# Fitting a minibinder to an iron-molybdenum cofactor biosynthesis domain

The target was a protein from Eubacteriales containing a dinitrogenase iron-molybdenum cofactor biosynthesis domain. Its binding site spanned a strand, a helix and nearby loops.

Target sequence: MAYKIAIASSDGKVVNQHFGHCRQFLIFENDETGRWKFVERRNTFPACKAGEHSEASMQYVVTLLEDCKAVAAAQIGLGAVQALTLAQIRAFCAVGLIEQVLEKVNETLNIKTES

Starting minibinder, 76 residues long: SRLMMEFFKSVIRFGAKNFPGYEPIMAKALAGGSEQSLIELLKKFSPAQREELRKGLRKDFGDYADKMLDKAAAQQ

Co-folded model of the target and the binder:
Amino acid sequence: MAYKIAIASSDGKVVNQHFGHCRQFLIFENDETGRWKFVERRNTFPACKAGEHSEASMQYVVTLLEDCKAVAAAQIGLGAVQALTLAQIRAFCAVGLIEQVLEKVNETLNIKTES
Amino acid sequence: SRLMMEFFKSVIRFGAKNFPGYEPIMAKALAGGSEQSLIELLKKFSPAQREELRKGLRKDFGDYADKMLDKAAAQQ
């Protein structure tokens, strides 16, 4: 079954952005065979500023990601993890090449379905 | 109302992909969370942008997409 993952990246190569400070999410879709396809870029604005976030900013960002099973960012604050959890979106903190992060997220998500 | 909110969220995701710079006004509209807030947002798009929305969203929303976009156009 195909599913989407959102990536906080500024350059399309590495996962390198803080969830609350990023200005875009890159959306990838897995085709059940383990192959990843880039779907689209979704522009956003910072959900968090100086350690704070507004309810409207978090609602907007969660809405952008509600069709995704997971999000990966270099850092994700506690409030964001709580909001993502309520929306049934898994939060992953990771830094590195997008391709490698996608592999690790897929392995983690499939371990739960196979146990 | 469930249909309206699903359409609203689809407008938000479409705009986030296709309409750079509209993120703050989309977030404000979503916080309002009503059909009126959605119509006001749609009015802020250009006629060309509304046609992109219509074509992109008609697949999933059919005549509802047309109704909402026509309401916005009628109020300009």
């Amino acid at each position: 079954m195909a599913y989407k993952i959102a990536i906080a990246s500024s350059d399309g190569k590495v996962v390198n952005q803080h969830f609350g400070h990023c200005r875009q999410f890159l959306i990838f879709e897995n085709d059940e065979t383990g192959r990843w396809k880039f779907v689209e870029r979704r522009n956003t604005f910072p959900a968090c500023k100086a350690g704070e976030h507004s309810e409207a900013s978090m609602q907007y960002v969660v809405t952008l990601l509600e069709d995704c099973k997971a999000v990966a960012a270099a850092q994700i604050g506690l409030g964001a993890v709580q909001a993502l959890t309520l929306a049934q979106i898994r939060a992953f903190c990771a830094v590195g090449l997008i391709e490698q992060v996608l592999e690790k997220v897929n392995e983690t998500l499939n371990i739960k379905t196979e146990s | 109302s469930r249909l309206m909110m699903e359409f609203f969220k689809s407008v938000i995701r479409f705009g986030a992909k296709n309409f750079p710079g509209y993120e703050p006004i989309m977030a404000k509209a979503l916080a309002g969370g009503s059909e009126q807030s959605l119509i006001e947002l749609l009015k802020k798009f250009s006629p060309a942008q509304r046609e992109e929305l219509r074509k992109g969203l008609r697949k999933d929303f059919g005549d509802y997409a047309d109704k909402m976009l026509d309401k916005a156009a009628a109020q300009q």

On the target, the strand supplied Glu40 through Asn43, a loop added Thr44 and Phe45, and the helix presented Gln59, Tyr60, Thr63, Leu64 and Glu66. The binder met this surface with its first two helices.

All structures and binding outcomes here were computed, and none was checked by experiment. Each step made substitutions in the incumbent, the best design up to that point.

## 1. Ile12→Arg/Leu30→Arg

The binder's Ile12, in helix 1, rested against the target's Tyr60 and Thr63, while Leu30, in helix 2, touched Gln59 and Thr63. The binder carrying both arginines fell far short of the incumbent in predicted binding. No reliable pose emerged, plausibly because two long, charged side chains were hard to bury where hydrophobic ones had fitted.

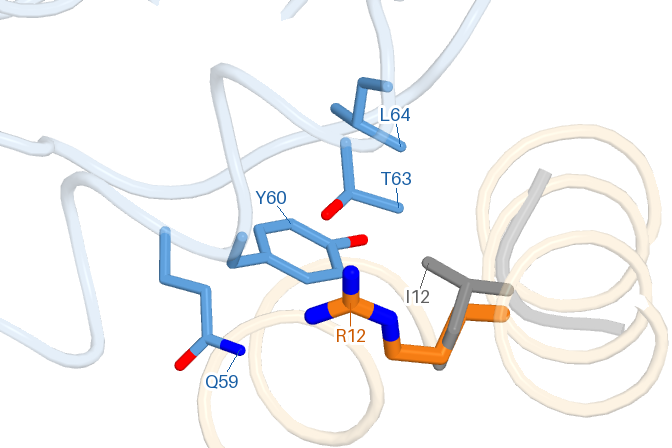
Ile12→Arg overlaid on the earlier pose, with the old side chain gray, the new one orange, and target Gln59, Tyr60, Thr63 and Leu64 blue. The close-ups each come from a single predicted structure, whose polar contacts are dashed; the text counts only contacts that most of the models share.

## 2. Ala16→Asp

Ala16, in binder helix 1, touched the target's Arg42 and hydrogen-bonded through its backbone to Asn43. Aspartate made predicted binding far worse, and the binder could not be placed with confidence. Backbone hydrogen bonds require a close approach, which probably left little room for a larger, charged group.

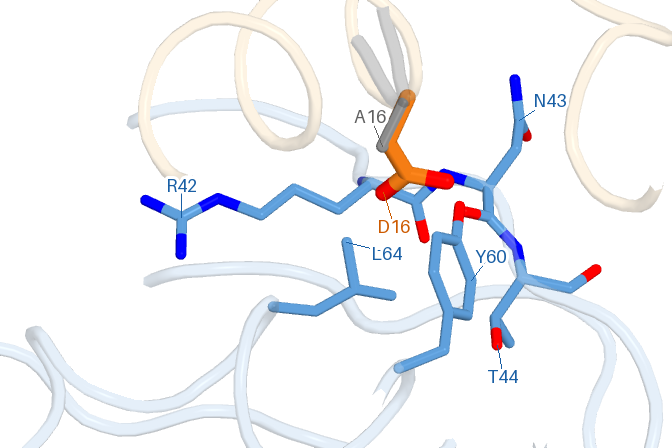
Ala16→Asp overlaid on the earlier pose, near target Arg42, Asn43 and Leu64.

## 3. Arg13→Ser

The binder's Arg13, in helix 1, lay against target Leu64 and hydrogen-bonded to the Thr63 backbone, close to the like-charged Arg42. Serine sharply reduced modelled binding. It made no lasting target contact, and binder Ile12 and Ala16 lost touch with Thr63 and Arg42, respectively. Arginine's reach and hydrogen bond apparently outweighed any repulsion.

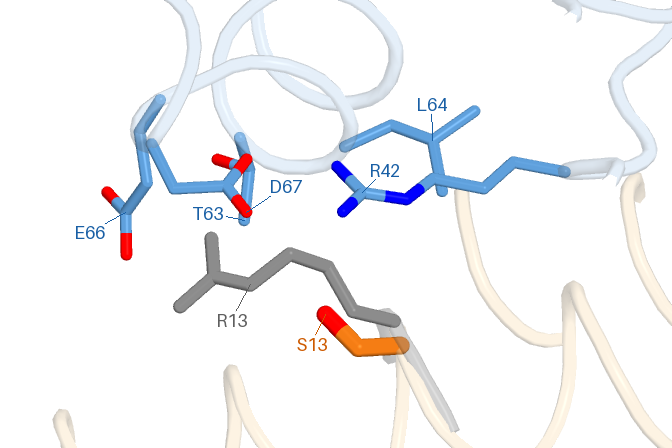
Arg13→Ser beside target Arg42, Thr63 and Leu64.

## 4. Arg13→Tyr/Ala16→His

Aromatic rings replaced Arg13, which reached the target's Thr63 and Leu64, and Ala16, which sat by Arg42 and Asn43. With both applied, binding was expected to be much weaker. No dependable pose was found. Crowding at the strand or losing arginine's hydrogen bond could each have contributed.

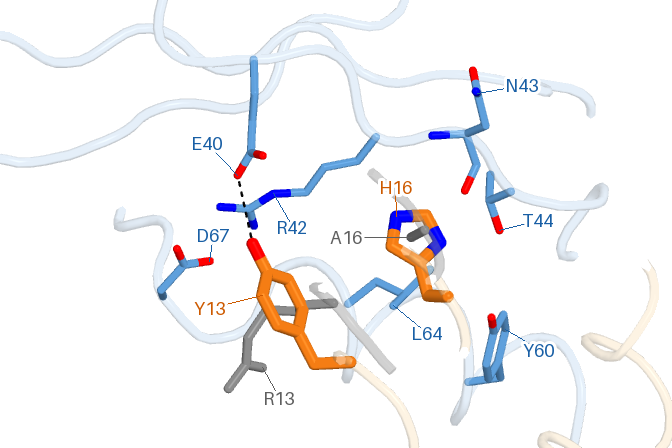
Arg13→Tyr/Ala16→His with target Arg42, Asn43, Leu64 and Asp67.

## 5. Pro24→Glu

Pro24, in binder helix 2, only grazed the target's Phe45. The glutamate variant outperformed the incumbent in predicted binding and was carried forward. Glu24 settled against Phe45, suggesting that its longer side chain reached the ring more easily. Removing proline may also have relaxed the local backbone.

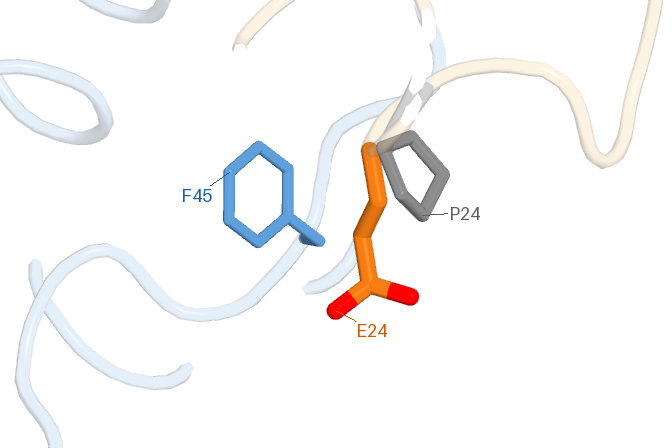
Pro24→Glu next to target Phe45.

## 6. Ala16→Met

In the new incumbent, Ala16 still hydrogen-bonded through its backbone to the target's Asn43. Methionine made computed binding far worse and left the pose unresolved. Since an uncharged replacement fared as poorly as aspartate, size looked like the common problem.

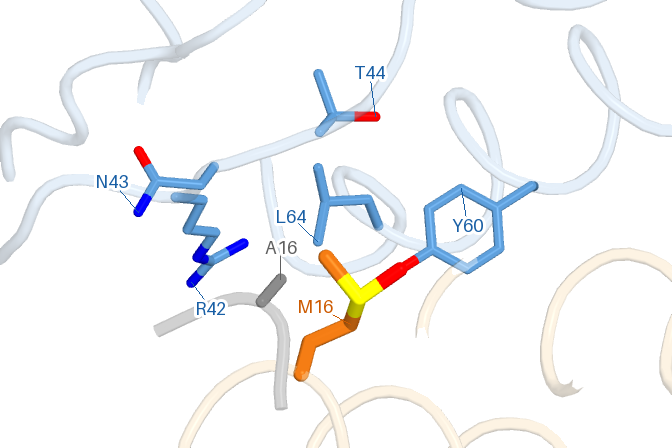
Ala16→Met among target Arg42, Asn43, Tyr60 and Leu64.

## 7. Glu23→Gln/Leu30→His

On binder helix 2, Glu23 lay across the target's Asn43, Thr44, Phe45 and Tyr60, and Leu30 met Gln59 and Thr63. The pair of substitutions greatly reduced predicted binding, with no trustworthy pose to inspect. Histidine may have been too polar for leucine's place, but its effect could not be separated from glutamine's.

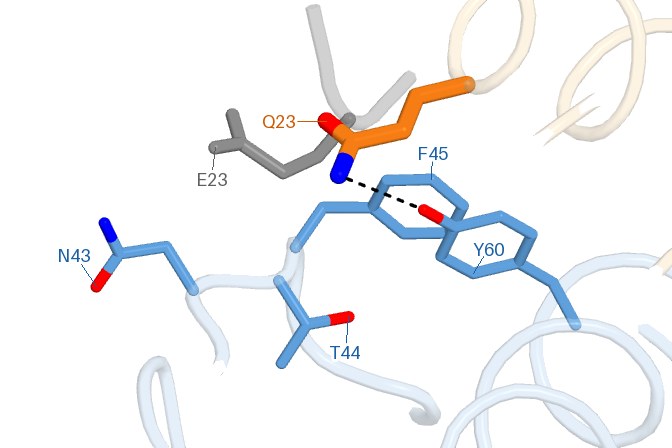
Glu23→Gln with target Asn43, Thr44, Phe45 and Tyr60.

## 8. Ala27→Leu

Ala27, in binder helix 2, nestled against the target's Phe45 and Tyr60. With leucine there, binding was predicted to weaken. Leu27 kept both contacts and added Ser57, but binder Glu23 lost Tyr60, Ile12 lost Thr63, and Ala16 gave up a hydrogen bond to Asn43. The extra bulk probably nudged the binder out of its seat.

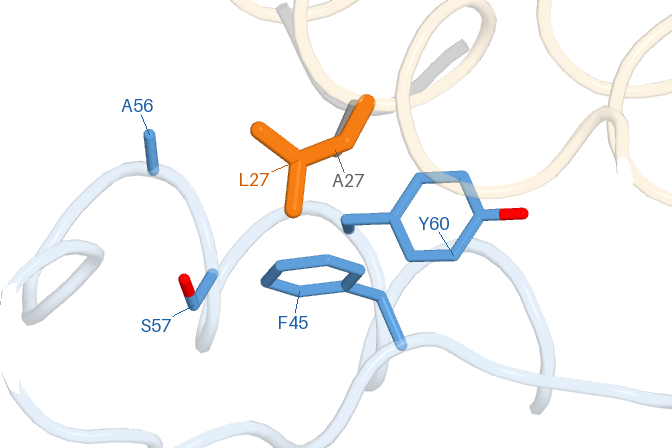
Ala27→Leu facing target Phe45, Ala56, Ser57 and Tyr60.

## 9. Arg13→Leu/Lys17→His

Arg13 contacted the target's Thr63 and Leu64 and, in this incumbent, formed a salt bridge with Glu66. Lys17, a turn further along binder helix 1, paired with target Glu40. The doubly substituted binder trailed far behind the incumbent in modelled binding. Its placement was uncertain, perhaps because neither replacement could sustain those charge pairs.

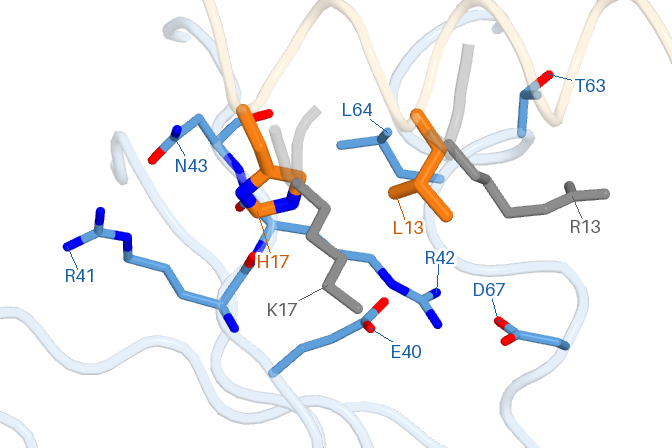
Arg13→Leu/Lys17→His overlaid on the earlier pose, near target Glu40, Arg42, Thr63 and Leu64.

## 10. Tyr22→Glu/Ala31→Lys

In binder helix 2, Tyr22 had no consistent target contact, while Ala31 touched the target's Ala56. The substitutions made predicted binding worse. Glu22 found no steady partner, Lys31 merely brushed Ala56, and contacts lost elsewhere included binder Glu23 with Tyr60. Lysine may have fitted poorly, or removing tyrosine may have disturbed the binder's own packing.

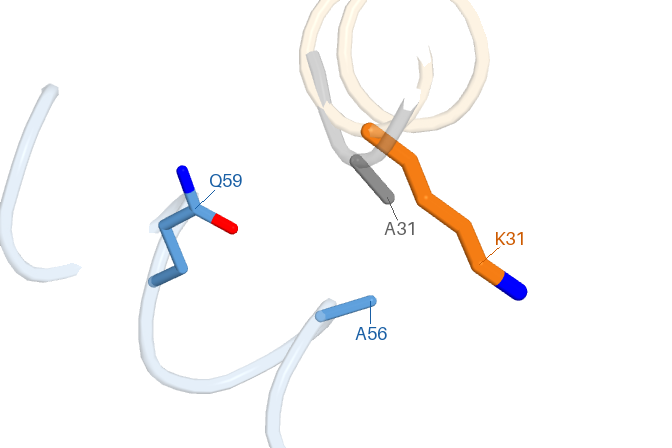
Ala31→Lys beside target Ala56 and Gln59.

## 11. Pro20→Leu/Ala27→Phe

Pro20, in a binder loop, skimmed the target's Asn43, and Ala27 sat against Phe45 and Tyr60. Together, the substitutions reduced computed binding. Leu20 remained marginal, while Phe27 added target Ala56 and Ser57. Binder Glu23 again lost Tyr60, as in step 8, consistent with crowding at position 27, although the loop change may also have mattered.

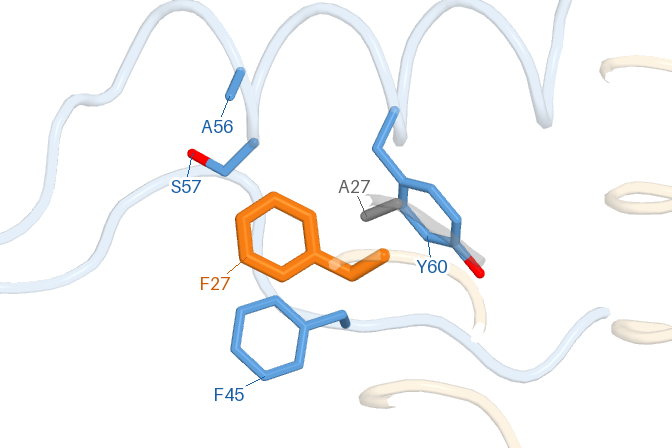
Ala27→Phe with target Phe45, Ala56, Ser57 and Tyr60.

## 12. Met26→Leu/Leu30→Phe

Met26, in binder helix 2, leaned on the target's Tyr60, and Leu30 on Gln59 and Thr63. With both replaced, binding was expected to drop. Leu26 retained Tyr60 and Phe30 met Tyr60 and Thr63, but binder Glu23 lost Tyr60 and Ala16 lost a hydrogen bond to Asn43. Side-chain shape seemed to matter here as well as hydrophobicity.

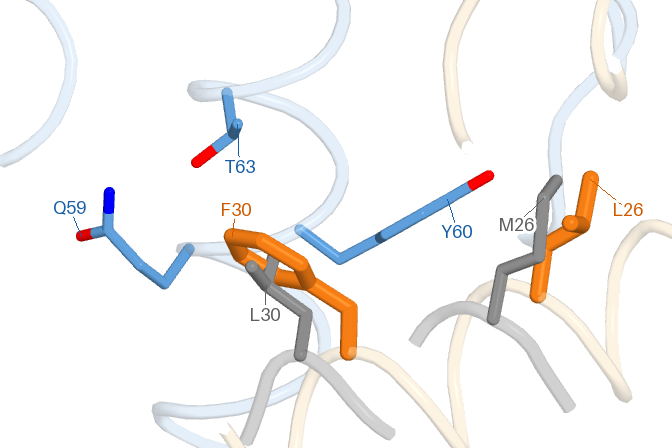
Met26→Leu/Leu30→Phe against target Gln59, Tyr60 and Thr63.

## 13. Leu3→Lys/Ala31→Leu

Leu3, in binder helix 1, had no regular target partner, and Ala31 touched the target's Ala56. This variant roughly matched the incumbent in predicted binding and was not kept. Leu31 reached target Glu55 and Ala56, and binder Ala27 also picked up Ala56. Extra contact at this edge apparently offered little, unless Lys3 offset it.

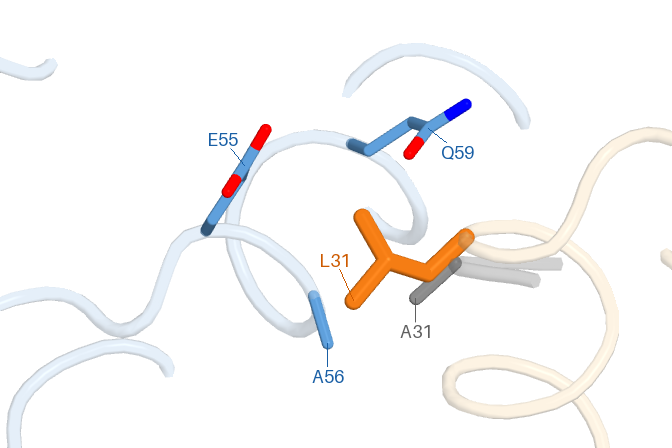
Ala31→Leu near target Glu55, Ala56 and Gln59.

## 14. Ile25→Ala/Ala31→Leu

Ala31, next to the target's Ala56, again became leucine, this time with a trim of Ile25, a helix 2 residue lacking stable target contact. The combination made modelled binding worse. Ala25 gained no partner, and Leu31 only grazed target Ala56 and Gln59. Because Leu31 had been tolerated in step 13, lost support within the binder at position 25 was a plausible cause.

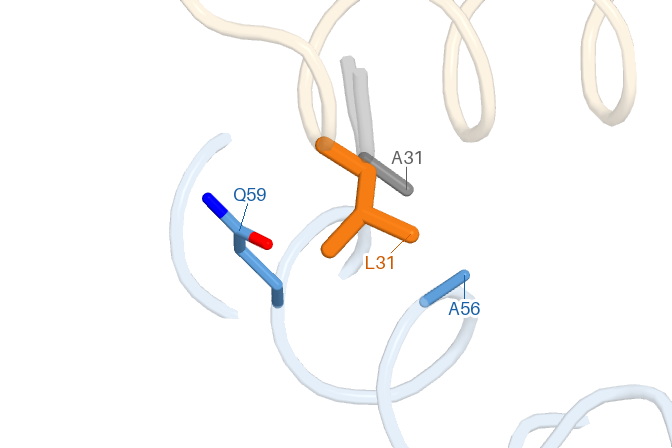
Ala31→Leu with target Ala56 and Gln59.

## 15. Lys9→Glu/Glu24→Arg

Lys9, in binder helix 1, touched the target's Thr63 and formed a salt bridge with Glu66, while Glu24 lay on Phe45. Reversing both charges severely reduced predicted binding, and no convincing pose remained. Repulsion between Glu9 and target Glu66 was a likely factor, though Arg24 could have contributed.

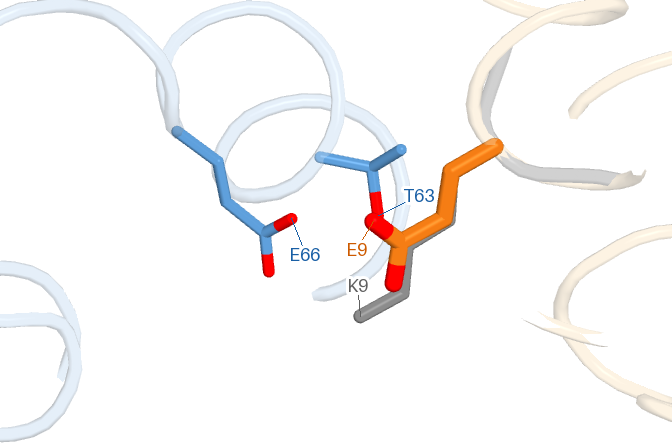
Lys9→Glu overlaid on the earlier pose, beside target Thr63 and Glu66.

## 16. Ile12→Leu/Glu23→Asn

Ile12 contacted the target's Tyr60 and Thr63, and Glu23 spanned Asn43, Thr44, Phe45 and Tyr60. With these substitutions, binding was predicted to improve, and both joined the incumbent.

Leu12 kept Tyr60, while Asn23 lay against Thr44, Phe45 and Tyr60 and gained a hydrogen bond to Tyr60. Binder Arg13 picked up target Arg42 and Asp67, although Leu30 lost Gln59 and Ala31 lost Ala56. The short, neutral amide may have suited its aromatic neighbors better than a carboxylate, but neither substitution was tested alone.

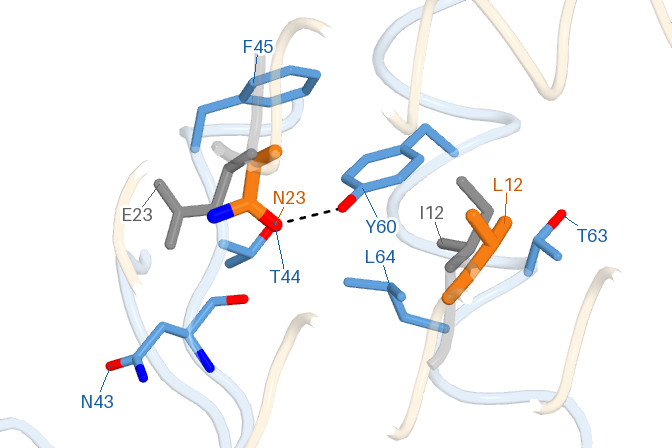
Ile12→Leu/Glu23→Asn among target Thr44, Phe45, Tyr60 and Thr63.

## 17. Met26→Phe/Gln36→Asp

Met26 rested on the target's Tyr60, while Gln36, in binder helix 3, made no persistent target contact. The variant performed far below the incumbent in computed binding. Phe26 still touched Tyr60 and Asp36 remained unengaged, so the contacts did not explain the drop.

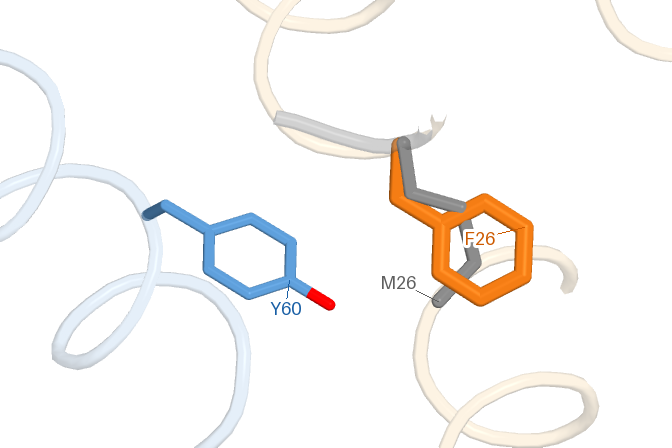
Met26→Phe beside target Tyr60.

## 18. Arg13→Gln/Asn23→Met

Arg13 now touched the target's Arg42 and Leu64, hydrogen-bonded to the Thr63 backbone and formed a salt bridge with Asp67. Asn23 met target Thr44 and Phe45 and hydrogen-bonded to Tyr60. Replacing both made predicted binding far worse. Neither new residue held a target contact and the binder adopted a different pose, probably because each helix had lost an anchor.

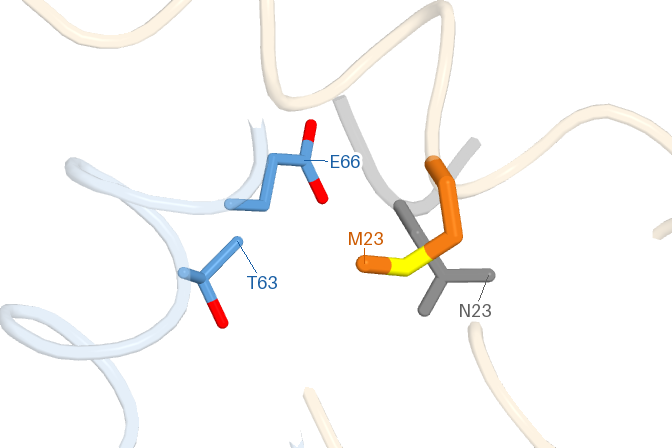
Asn23→Met with target Thr63 and Glu66, the old binder overlaid on the new pose.

## The final design and what the target wants

The best design came from step 16 and carried Ile12→Leu/Glu23→Asn/Pro24→Glu. Its predicted binding was far better than the starting design's, and its interface was modelled with confidence.

Final sequence: SRLMMEFFKSVLRFGAKNFPGYNEIMAKALAGGSEQSLIELLKKFSPAQREELRKGLRKDFGDYADKMLDKAAAQQ

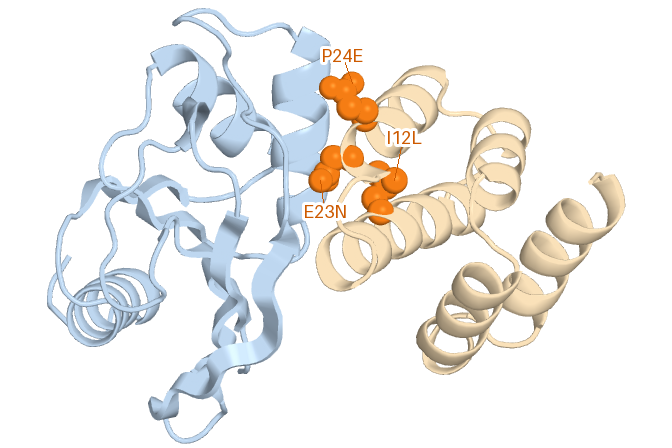
The final complex, with the target pale blue, the binder pale orange and the side chains changed from the start as orange spheres.

On binder helix 1, the predictions favored long, positive side chains facing the target's acidic residues: Lys9 with Glu66, Arg13 with Asp67, and Lys17 with Glu40. The evidence was clearest for Arg13, the only one of them changed alone. Position 12 suited an aliphatic residue against target Tyr60, and position 16 a small alanine whose backbone could reach Asn43.

On helix 2, they favored a close fit around the target's Phe45 and Tyr60. Asn23 supplied a short hydrogen-bonding amide, Glu24 the reach to Phe45, and Ala27 a compact contact with both rings. Met26 and Leu30 added nonaromatic, hydrophobic cover for Tyr60.

The predictions argued against enlarging positions 16 or 27. Paired substitutions also cautioned against charge at 12 or 30, aromatic rings at 26 or 30, and stripping helix 1 of its positive charges. A bigger side chain often touched more of the target while contacts elsewhere slipped away.